User: The target is phosphoribosylanthranilate isomerase: MLVKICGLMEPEDVRAAVAAKADYLGFVFAPSKRQVTLQHARQLAKLIPSEIKKVGVFVDAPLTEVLQLIKSVPLDLVQCHGNETNAYLNQIPIPVIKAFSMTNEFDSNSLTNCSATYLLIDKGSGGTGETFHWDDVTIPRHEQKRLFLAGGLTTEILQSANQYFHPFAVDVSSGVETNGKKDPQKIKAFIKKAKEVAINELSSSE
The starting nanobody, numbered sequentially like the target: QVQLQESGGGLVQAGGSLRLSCAASGSTSNIKLMGWYRQAPGKQREFVAISFPRGTDYAGSVKGRFTISRDNAKNTVYLQMNSLEPEDTAVYYCNVVVGENEYWGQGTQVTVSA

The predicted pose of the binder on its target:
């Protein structure tokens, strides 16, 4: 499976992800404990070889801000993690990942109608007190081809996640942390395991 | 149903170029995506390149060397492979989604000699 490490803030953690050959590295520009500034992200980006893609994570950001950061970091992809519309997404000139929260109001037609290059499924905020359960969700097989699976992933559950969702890529943030900080050894182990998990056959067998 | 016809594989020396083609025929009125995967001997099938209506993306190992393109009038996807390396040796598979259905080509061999 392809692998994204998200919420990177420290050079040591970026170097660990690069050395382990992550496919995508995520920087959070939205308000959070993992938020980075433009200048911080530019310094981290100097550590990243061209074969590893830089993803900027935004939540309902002004388009002008997103366009500035695309050029200035630079970014290879934009992740939109808010309520961004197709009209907004269509104005972004590089590949877009649109995130969807897995709540009891989730509608698989929203995935099909999304104009983004990639889809991301994340654990919902739990605003109704519910937690994400994999068996409560069916993702159309053709949407799995562009799916980033997120939401509480750890090295231990990667085999099961692949068997259930057949994702294009896996995305991890807290699952590679110790005491709220990125852990270089967990980053390495996660990436190694993700690369070992077979891409399941994409045949017509049902 | 949809049939995929792949072509353009073969033997090439390192540093050389090849162009793969995959033509989709049959019930092709709603192509959602077209892409390329590859499988080297003793390895798992891996992503190479993908073309969506609104953009393209590449595996990091081929970025800058490979270019995916489409001819929508012919329902054909291309993979231009430049600066080929022995590590690019694999069977290359076309992958097409039409409506909600996924289709795979039978594969075309690419061999890059040192």
């Amino acid at each position: 499976m392809l692998v994204k490490i998200c919420g990177l803030m420290e050079p040591e953690d970026v170097r660990a992800a690069v050395a382990a050959k992550a496919d995508y590295l995520g920087f959070v520009f939205a308000p959070s404990k993992r938020q980075v500034t433009l200048q911080h992200a530019r310094q981290l980006a100097k550590l990243i070889p061209s074969e590893i893609k830089k993803v900027g994570v935004f939540v309902d950001a002004p388009l002008t801000e997103v366009l500035q950061l695309i050029k200035s970091v630079p970014l290879d992809l934009v992740q939109c993690h808010g309520n961004e519309t197709n009209a907004y997404l269509n104005q972004i000139p590089i590949p877009v990942i649109k995130a969807f929260s897995m709540t009891n109001e989730f509608d698989s037609n929203s995935l099909t109608n999304c104009s983004a290059t990639y889809l991301l499924i994340d654990k919902g905020s739990g605003g109704t007190g519910e937690t994400f359960h994999w068996d409560d969700v069916t993702i159309p097989r053709h949407e799995q081809k562009r799916l980033f699976l997120a939401g509480g992933l750890t090295t231990e559950i990667l085999q099961s996640a692949n068997q259930y969702f057949h994702p294009f890529a896996v995305d991890v943030s807290s699952g590679v942390e110790t005491n709220g900080k990125k852990d270089p050894q967990k980053i390495k182990a996660f990436i190694k395991k993700a690369k070992e998990v077979a891409i399941n056959e994409l045949s017509s067998s049902e | 149903q949809v049939q995929l016809q792949e072509s353009g594989g073969g033997l090439v020396q390192a540093g050389g170029s090849l162009r793969l083609s995959c033509a989709a025929s049959g019930s092709t009125s709603n192509i959602k995506l077209m892409g390329w995967y590859r499988q080297a001997p003793g390895k798992q099938r891996e992503f190479v390149a993908i073309s969506f209506p609104r953009g393209t993306d590449y595996a990091g190992s081929v970025k800058g060397r490979f270019t995916i393109s489409r001819d929508n009038a012919k329902n054909t996807v291309y993979l231009q492979m430049n600066s080929l390396e022995p590590e690019d040796t694999a069977v290359y598979y076309c992958n097409v989604v039409v409506g909600e259905n996924e289709y795979w080509g039978q594969g075309t061999q690419v061999t890059v000699s040192a």

Advisor: Every structure and binding outcome here comes from prediction, not measurement.

User: Claim: changing the binder's arginine 54 to proline, aspartate 57 to glutamate and glutamate 102 to asparagine improves binding. Agree or disagree?

Advisor: Disagree; predicted binding is far worse. Originally, Arg54 rests against target Ser115, while Asp57 and Glu102 form salt bridges with target Lys53 and Lys145, respectively. The variant has no reliable pose, and no single replacement can be blamed. The starting design remains the template, the best so far.

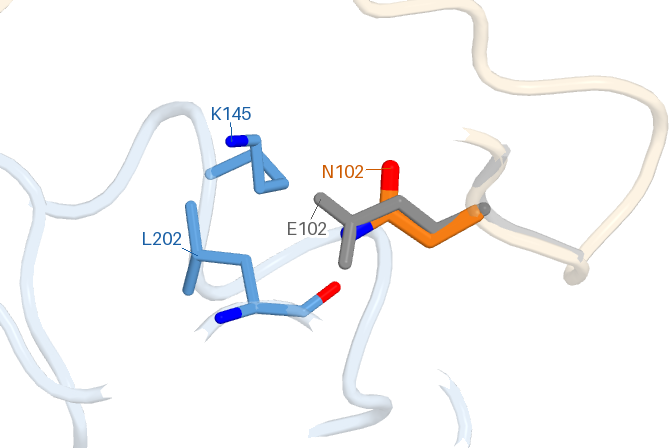
Glutamate 102 to asparagine, overlaid on the earlier pose, with the old side chain gray, the new orange, and target Lys145 and Leu202 blue. In every panel, a dashed line is a polar contact in that particular model; the discussion ignores those that don't recur across predictions.

User: Statement: aspartate 57 to tyrosine would impair recognition. True?

Advisor: True, predicted recognition suffers greatly. Besides its salt bridge, Asp57 packs against and hydrogen-bonds to target Tyr118. Tyrosine yields no dependable pose, plausibly because it removes the charge and adds bulk.

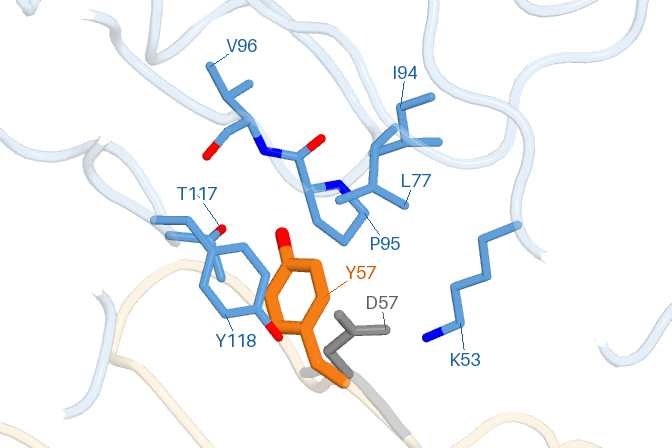
Aspartate 57 to tyrosine, overlaid on the earlier pose near target Lys53, Pro95 and Tyr118.

User: Is the glutamate 100 to proline variant predicted to bind more strongly?

Advisor: No, it is predicted to bind more weakly, with an uncertain pose. Glu100 only grazes target His142, so contacts explain little; proline may restrict the CDR3 backbone.

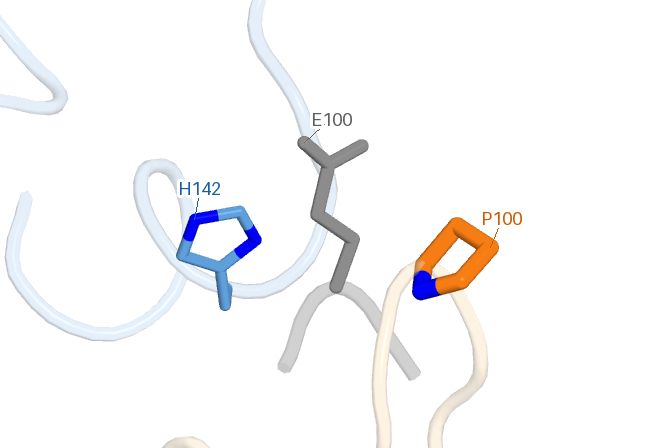
Glutamate 100 to proline beside target His142.

User: Briefly: leucine 33 to isoleucine and binding?

Advisor: It improves predicted binding and becomes the template. Leucine contacts target Lys145; isoleucine also reaches target His142, which gains a hydrogen bond from binder Glu100. Branching nearer the backbone may fit this surface better.

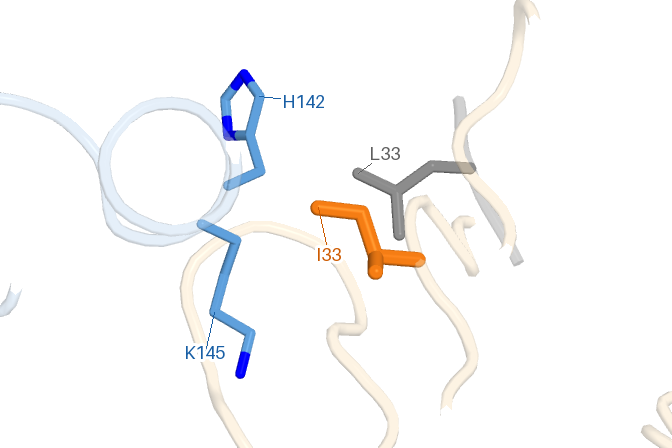
Leucine 33 to isoleucine with target His142 and Lys145.

User: Is combining phenylalanine 52 to isoleucine, glycine 99 to serine and glutamate 102 to valine an improvement?

Advisor: No, it's a large predicted step backward. In the template, Phe52 lies against target Thr117, Tyr118 and Arg146, Gly99 brushes target His142, and Glu102 pairs with target Arg141 and Lys145. The variant cannot be placed reliably; losing the ring or the charge could contribute.

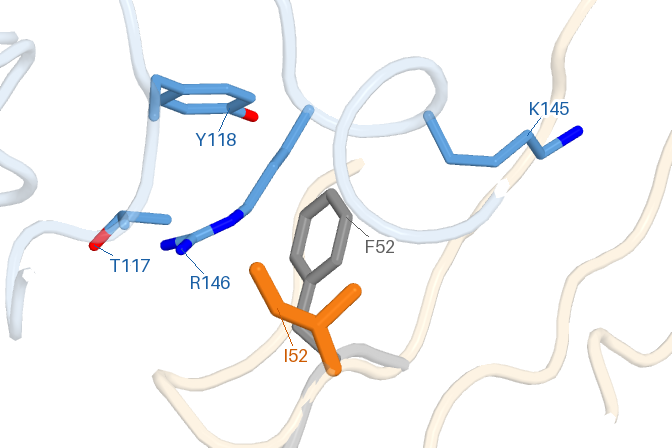
Phenylalanine 52 to isoleucine, overlaid on the earlier pose near target Thr117, Tyr118 and Arg146.

User: Does glutamate 102 to serine lose or gain affinity?

Advisor: It loses much predicted affinity, leaving no trustworthy pose. Short, neutral serine cannot reproduce the salt bridges to target Arg141 and Lys145. All three variants lacking this glutamate fare badly, suggesting its charge and reach matter.

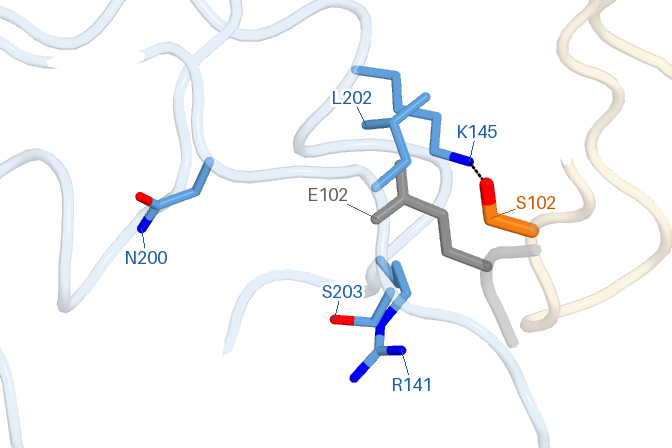
Glutamate 102 to serine near target Arg141 and Lys145.

User: Claim: lysine 32 to glutamate beats the template. Agree or disagree?

Advisor: Disagree; predicted binding is about equal, so lysine stays. Both side chains lean on target His142, and glutamate adds a hydrogen bond to it without evident benefit. Either charge seems tolerated.

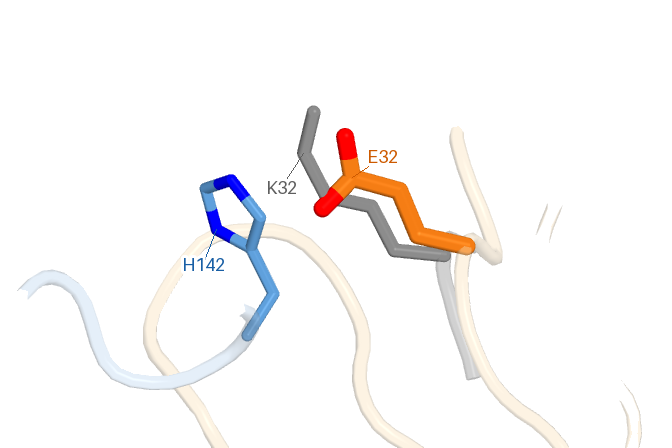
Lysine 32 to glutamate beside target His142.

User: Statement: tyrosine 58 to serine would impair recognition. True?

Advisor: Not true; predicted recognition improves greatly, making this the template. Both residues hydrogen-bond to target Lys53 through their backbone, which requires no ring. Elsewhere, binder Glu100 gains a hydrogen bond to the target's His142 backbone. The smaller residue may let the nanobody settle better, though local contacts don't explain the gain.

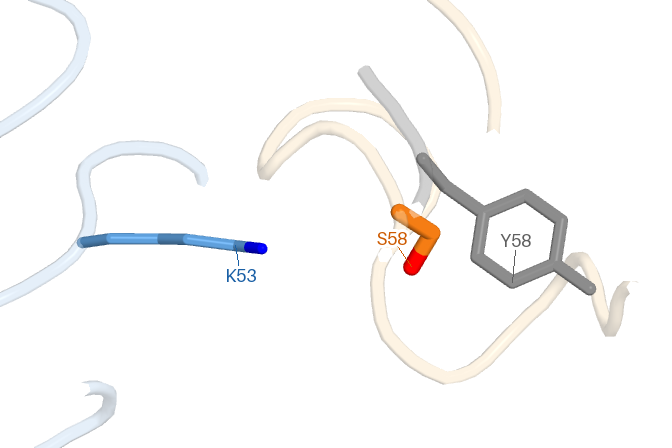
Tyrosine 58 to serine beside target Lys53.

User: Is a variant with arginine 54 to serine, alanine 59 to tryptophan and asparagine 95 to aspartate predicted to bind more strongly?

Advisor: No, it is predicted to bind far more weakly. Ser54 only skims target Ser115, where arginine packed, and its neighbors. Position 59 trades a glancing contact with target Lys53 for a hydrogen bond to target Asp23. Asp95 turns a hydrogen bond with target Lys145 into a salt bridge, but binder Glu100 loses its backbone partner. New polar contacts evidently guarantee nothing.

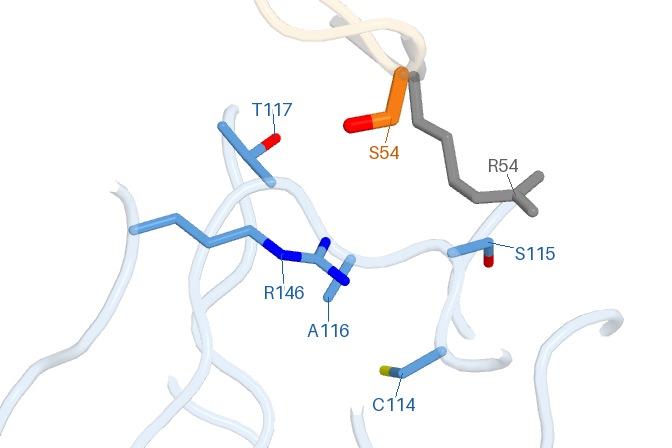
Arginine 54 to serine near target Ser115, Ala116 and Thr117.

User: Briefly: asparagine 101 to threonine and binding?

Advisor: Essentially no predicted effect, and the template stays. Neither residue touches the target consistently, which probably explains the tolerance.

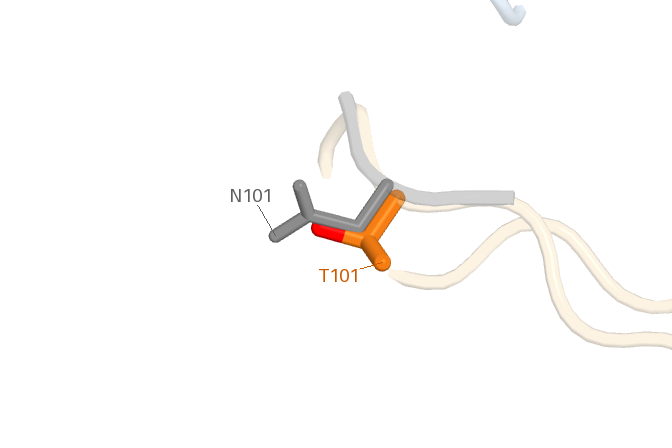
Asparagine 101 to threonine, with no target residue close enough to draw.

User: Is glycine 99 to asparagine an improvement over the template?

Advisor: No, it's predicted to be on par, so glycine stays. Its faint contact with target His142 disappears, while binder Val97 picks up target Arg141, with no apparent net benefit.

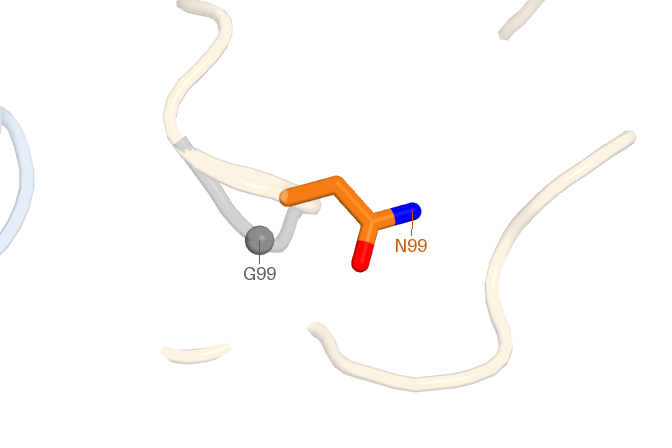
Glycine 99 to asparagine, with no target residue close enough to draw.

User: Does arginine 54 to tyrosine lose or gain affinity?

Advisor: Neither, as modelled, so arginine stays. Tyrosine keeps the contact with target Ser115, adds target Cys114 and Arg146, and hydrogen-bonds to the target's Thr112 backbone. Extra contact here seems to count for little.

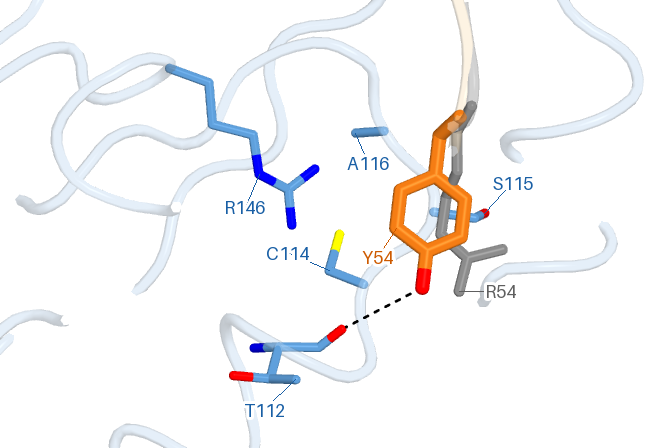
Arginine 54 to tyrosine among target Thr112, Cys114, Ser115 and Arg146.

User: Claim: arginine 54 to serine alone makes a better binder. Agree or disagree?

Advisor: Disagree; it's predicted to be about equal and isn't kept. Serine still meets target Ser115 and adds a hydrogen bond to the target's Ala116 backbone. The earlier setback involving this serine therefore probably depends on the accompanying replacements.

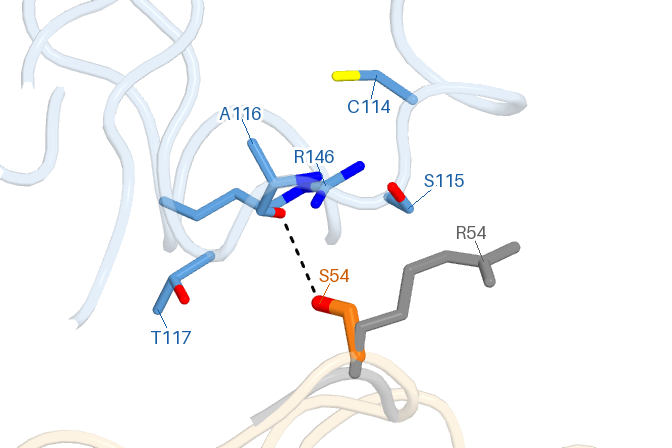
Arginine 54 to serine beside target Ser115 and Ala116.

User: Statement: isoleucine 33 to histidine, arginine 54 to tryptophan and valine 97 to glutamine together would impair recognition. True?

Advisor: True, predicted recognition is severely impaired, with no convincing pose. The template's Ile33 and Val97 both press against target His142, and Arg54 against target Ser115. Polar replacements may spoil the nonpolar packing at His142, but their effects can't be separated from tryptophan's.

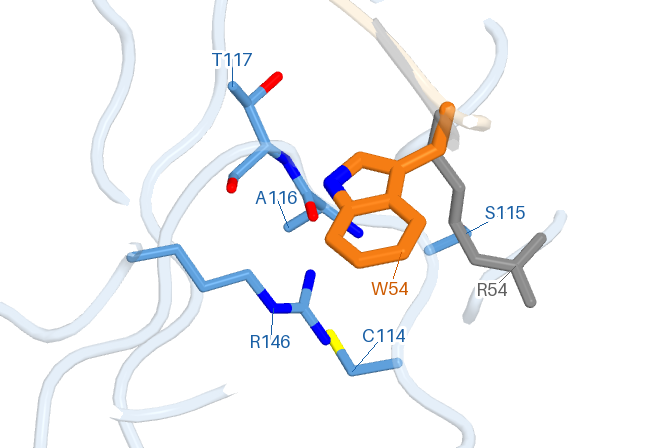
Arginine 54 to tryptophan, overlaid on the earlier pose near target Ser115 and Arg146.

User: Is the alanine 59 to leucine variant predicted to bind more strongly?

Advisor: No, predicted binding is much weaker. Alanine grazes target Lys53, whereas leucine grazes target Leu2. Binder Gln44 loses target Ala198, and binder Glu100 loses its bond to the target's His142 backbone. Bulk here may shift the whole nanobody, which would also fit the earlier Trp59 variant.

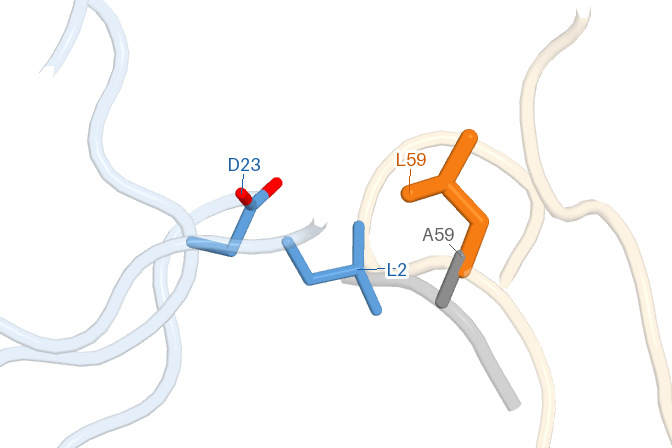
Alanine 59 to leucine near target Leu2 and Asp23.

User: Briefly: proline 53 to serine, asparagine 95 to aspartate plus asparagine 101 to threonine, and binding?

Advisor: They improve predicted binding, and all three enter the template. Positions 53 and 101 make no lasting target contact before or after, while Asp95 replaces a hydrogen bond to target Lys145 with a salt bridge. That pairing is a plausible contributor, though never isolated, and it also occurs in the much poorer Trp59 variant.

Packing shifts too: binder Ile50, Lys63 and Glu102 settle against target Tyr118, Ser50 and Arg141, respectively. Binder Phe52 leaves target Thr117 and Tyr118, and binder Gln44 leaves target Ala198.

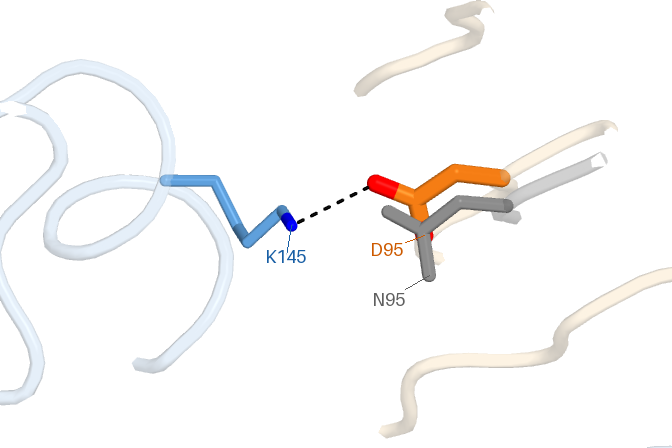
Asparagine 95 to aspartate beside target Lys145.

User: Is combining phenylalanine 52 to isoleucine, glycine 55 to aspartate and aspartate 57 to tyrosine an improvement?

Advisor: No, it's a major predicted step backward, without a reliable pose. The template's Phe52 rests on target Arg146, Gly55 brushes target Thr117, and Asp57 engages target Lys53, Pro95 and Tyr118. Tyr57 is damaging alone in the starting design, so it may suffice to explain this.

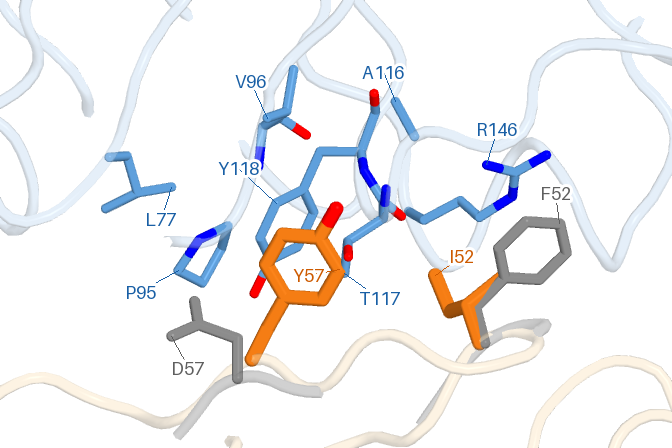
Aspartate 57 to tyrosine and phenylalanine 52 to isoleucine, overlaid on the earlier pose near target Pro95, Tyr118 and Arg146.

User: Does isoleucine 33 to alanine lose or gain affinity?

Advisor: It loses a great deal of predicted affinity. Alanine seems too short to maintain isoleucine's packing against target His142 and Lys145. Binder Ile50 also loses target Tyr118, and new contacts from binder Phe52 and Arg54 don't compensate.

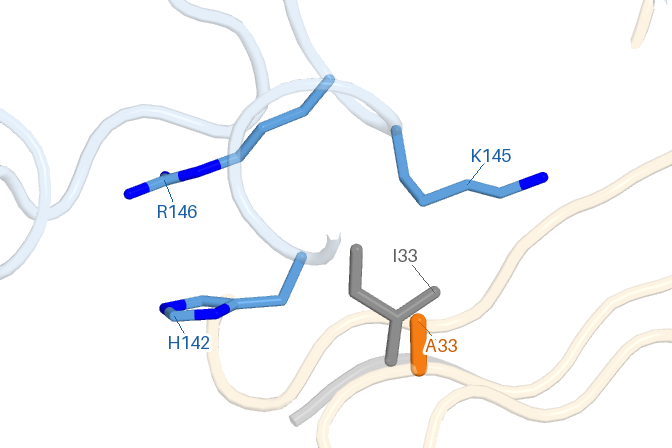
Isoleucine 33 to alanine near target His142, Lys145 and Arg146.

User: Which design is best overall?

Advisor: The one carrying Ile33, Ser53, Ser58, Asp95 and Thr101. It has a confidently modelled interface and is predicted to bind far better than the start.

Its sequence: QVQLQESGGGLVQAGGSLRLSCAASGSTSNIKIMGWYRQAPGKQREFVAISFSRGTDSAGSVKGRFTISRDNAKNTVYLQMNSLEPEDTAVYYCDVVVGETEYWGQGTQVTVSA

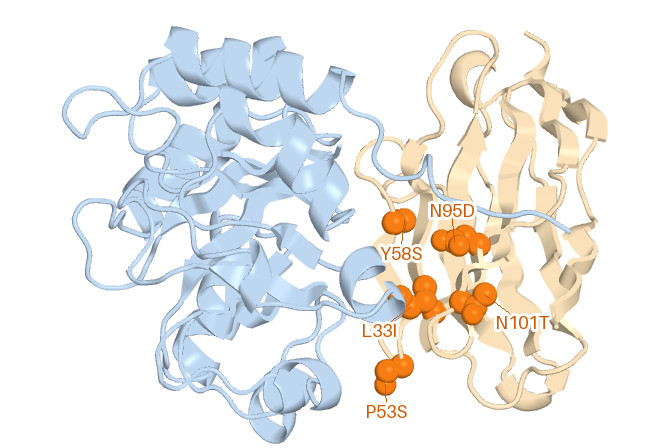
The whole final complex, with the target pale blue, the binder pale orange and side chains differing from the start as orange spheres.

User: What does this target want from a binder?

Advisor: The predictions favor acidic side chains facing the target's basic ones: binder Glu102 at the helical Arg141 and Lys145, probably Asp95 at Lys145 too, and Asp57 at the strand residue Lys53, beside Tyr118.

They also favor branched nonpolar packing, with binder Ile33 against target His142 and Lys145, and Val97 alongside. Binder Glu100 and Tyr37 add hydrogen bonds to that same patch. Binder Phe52 covers target Arg146, while the framework's Phe47 meets target Leu2 and Phe168, and its Lys63 pairs with target Asp76.

Small residues are favored at binder positions 58 and 59, whereas 32, 54, 99 and 101 tolerate the single replacements tried. The predictions argue against removing the charge at 57 or 102, shrinking 33, enlarging 59 or placing proline at 100.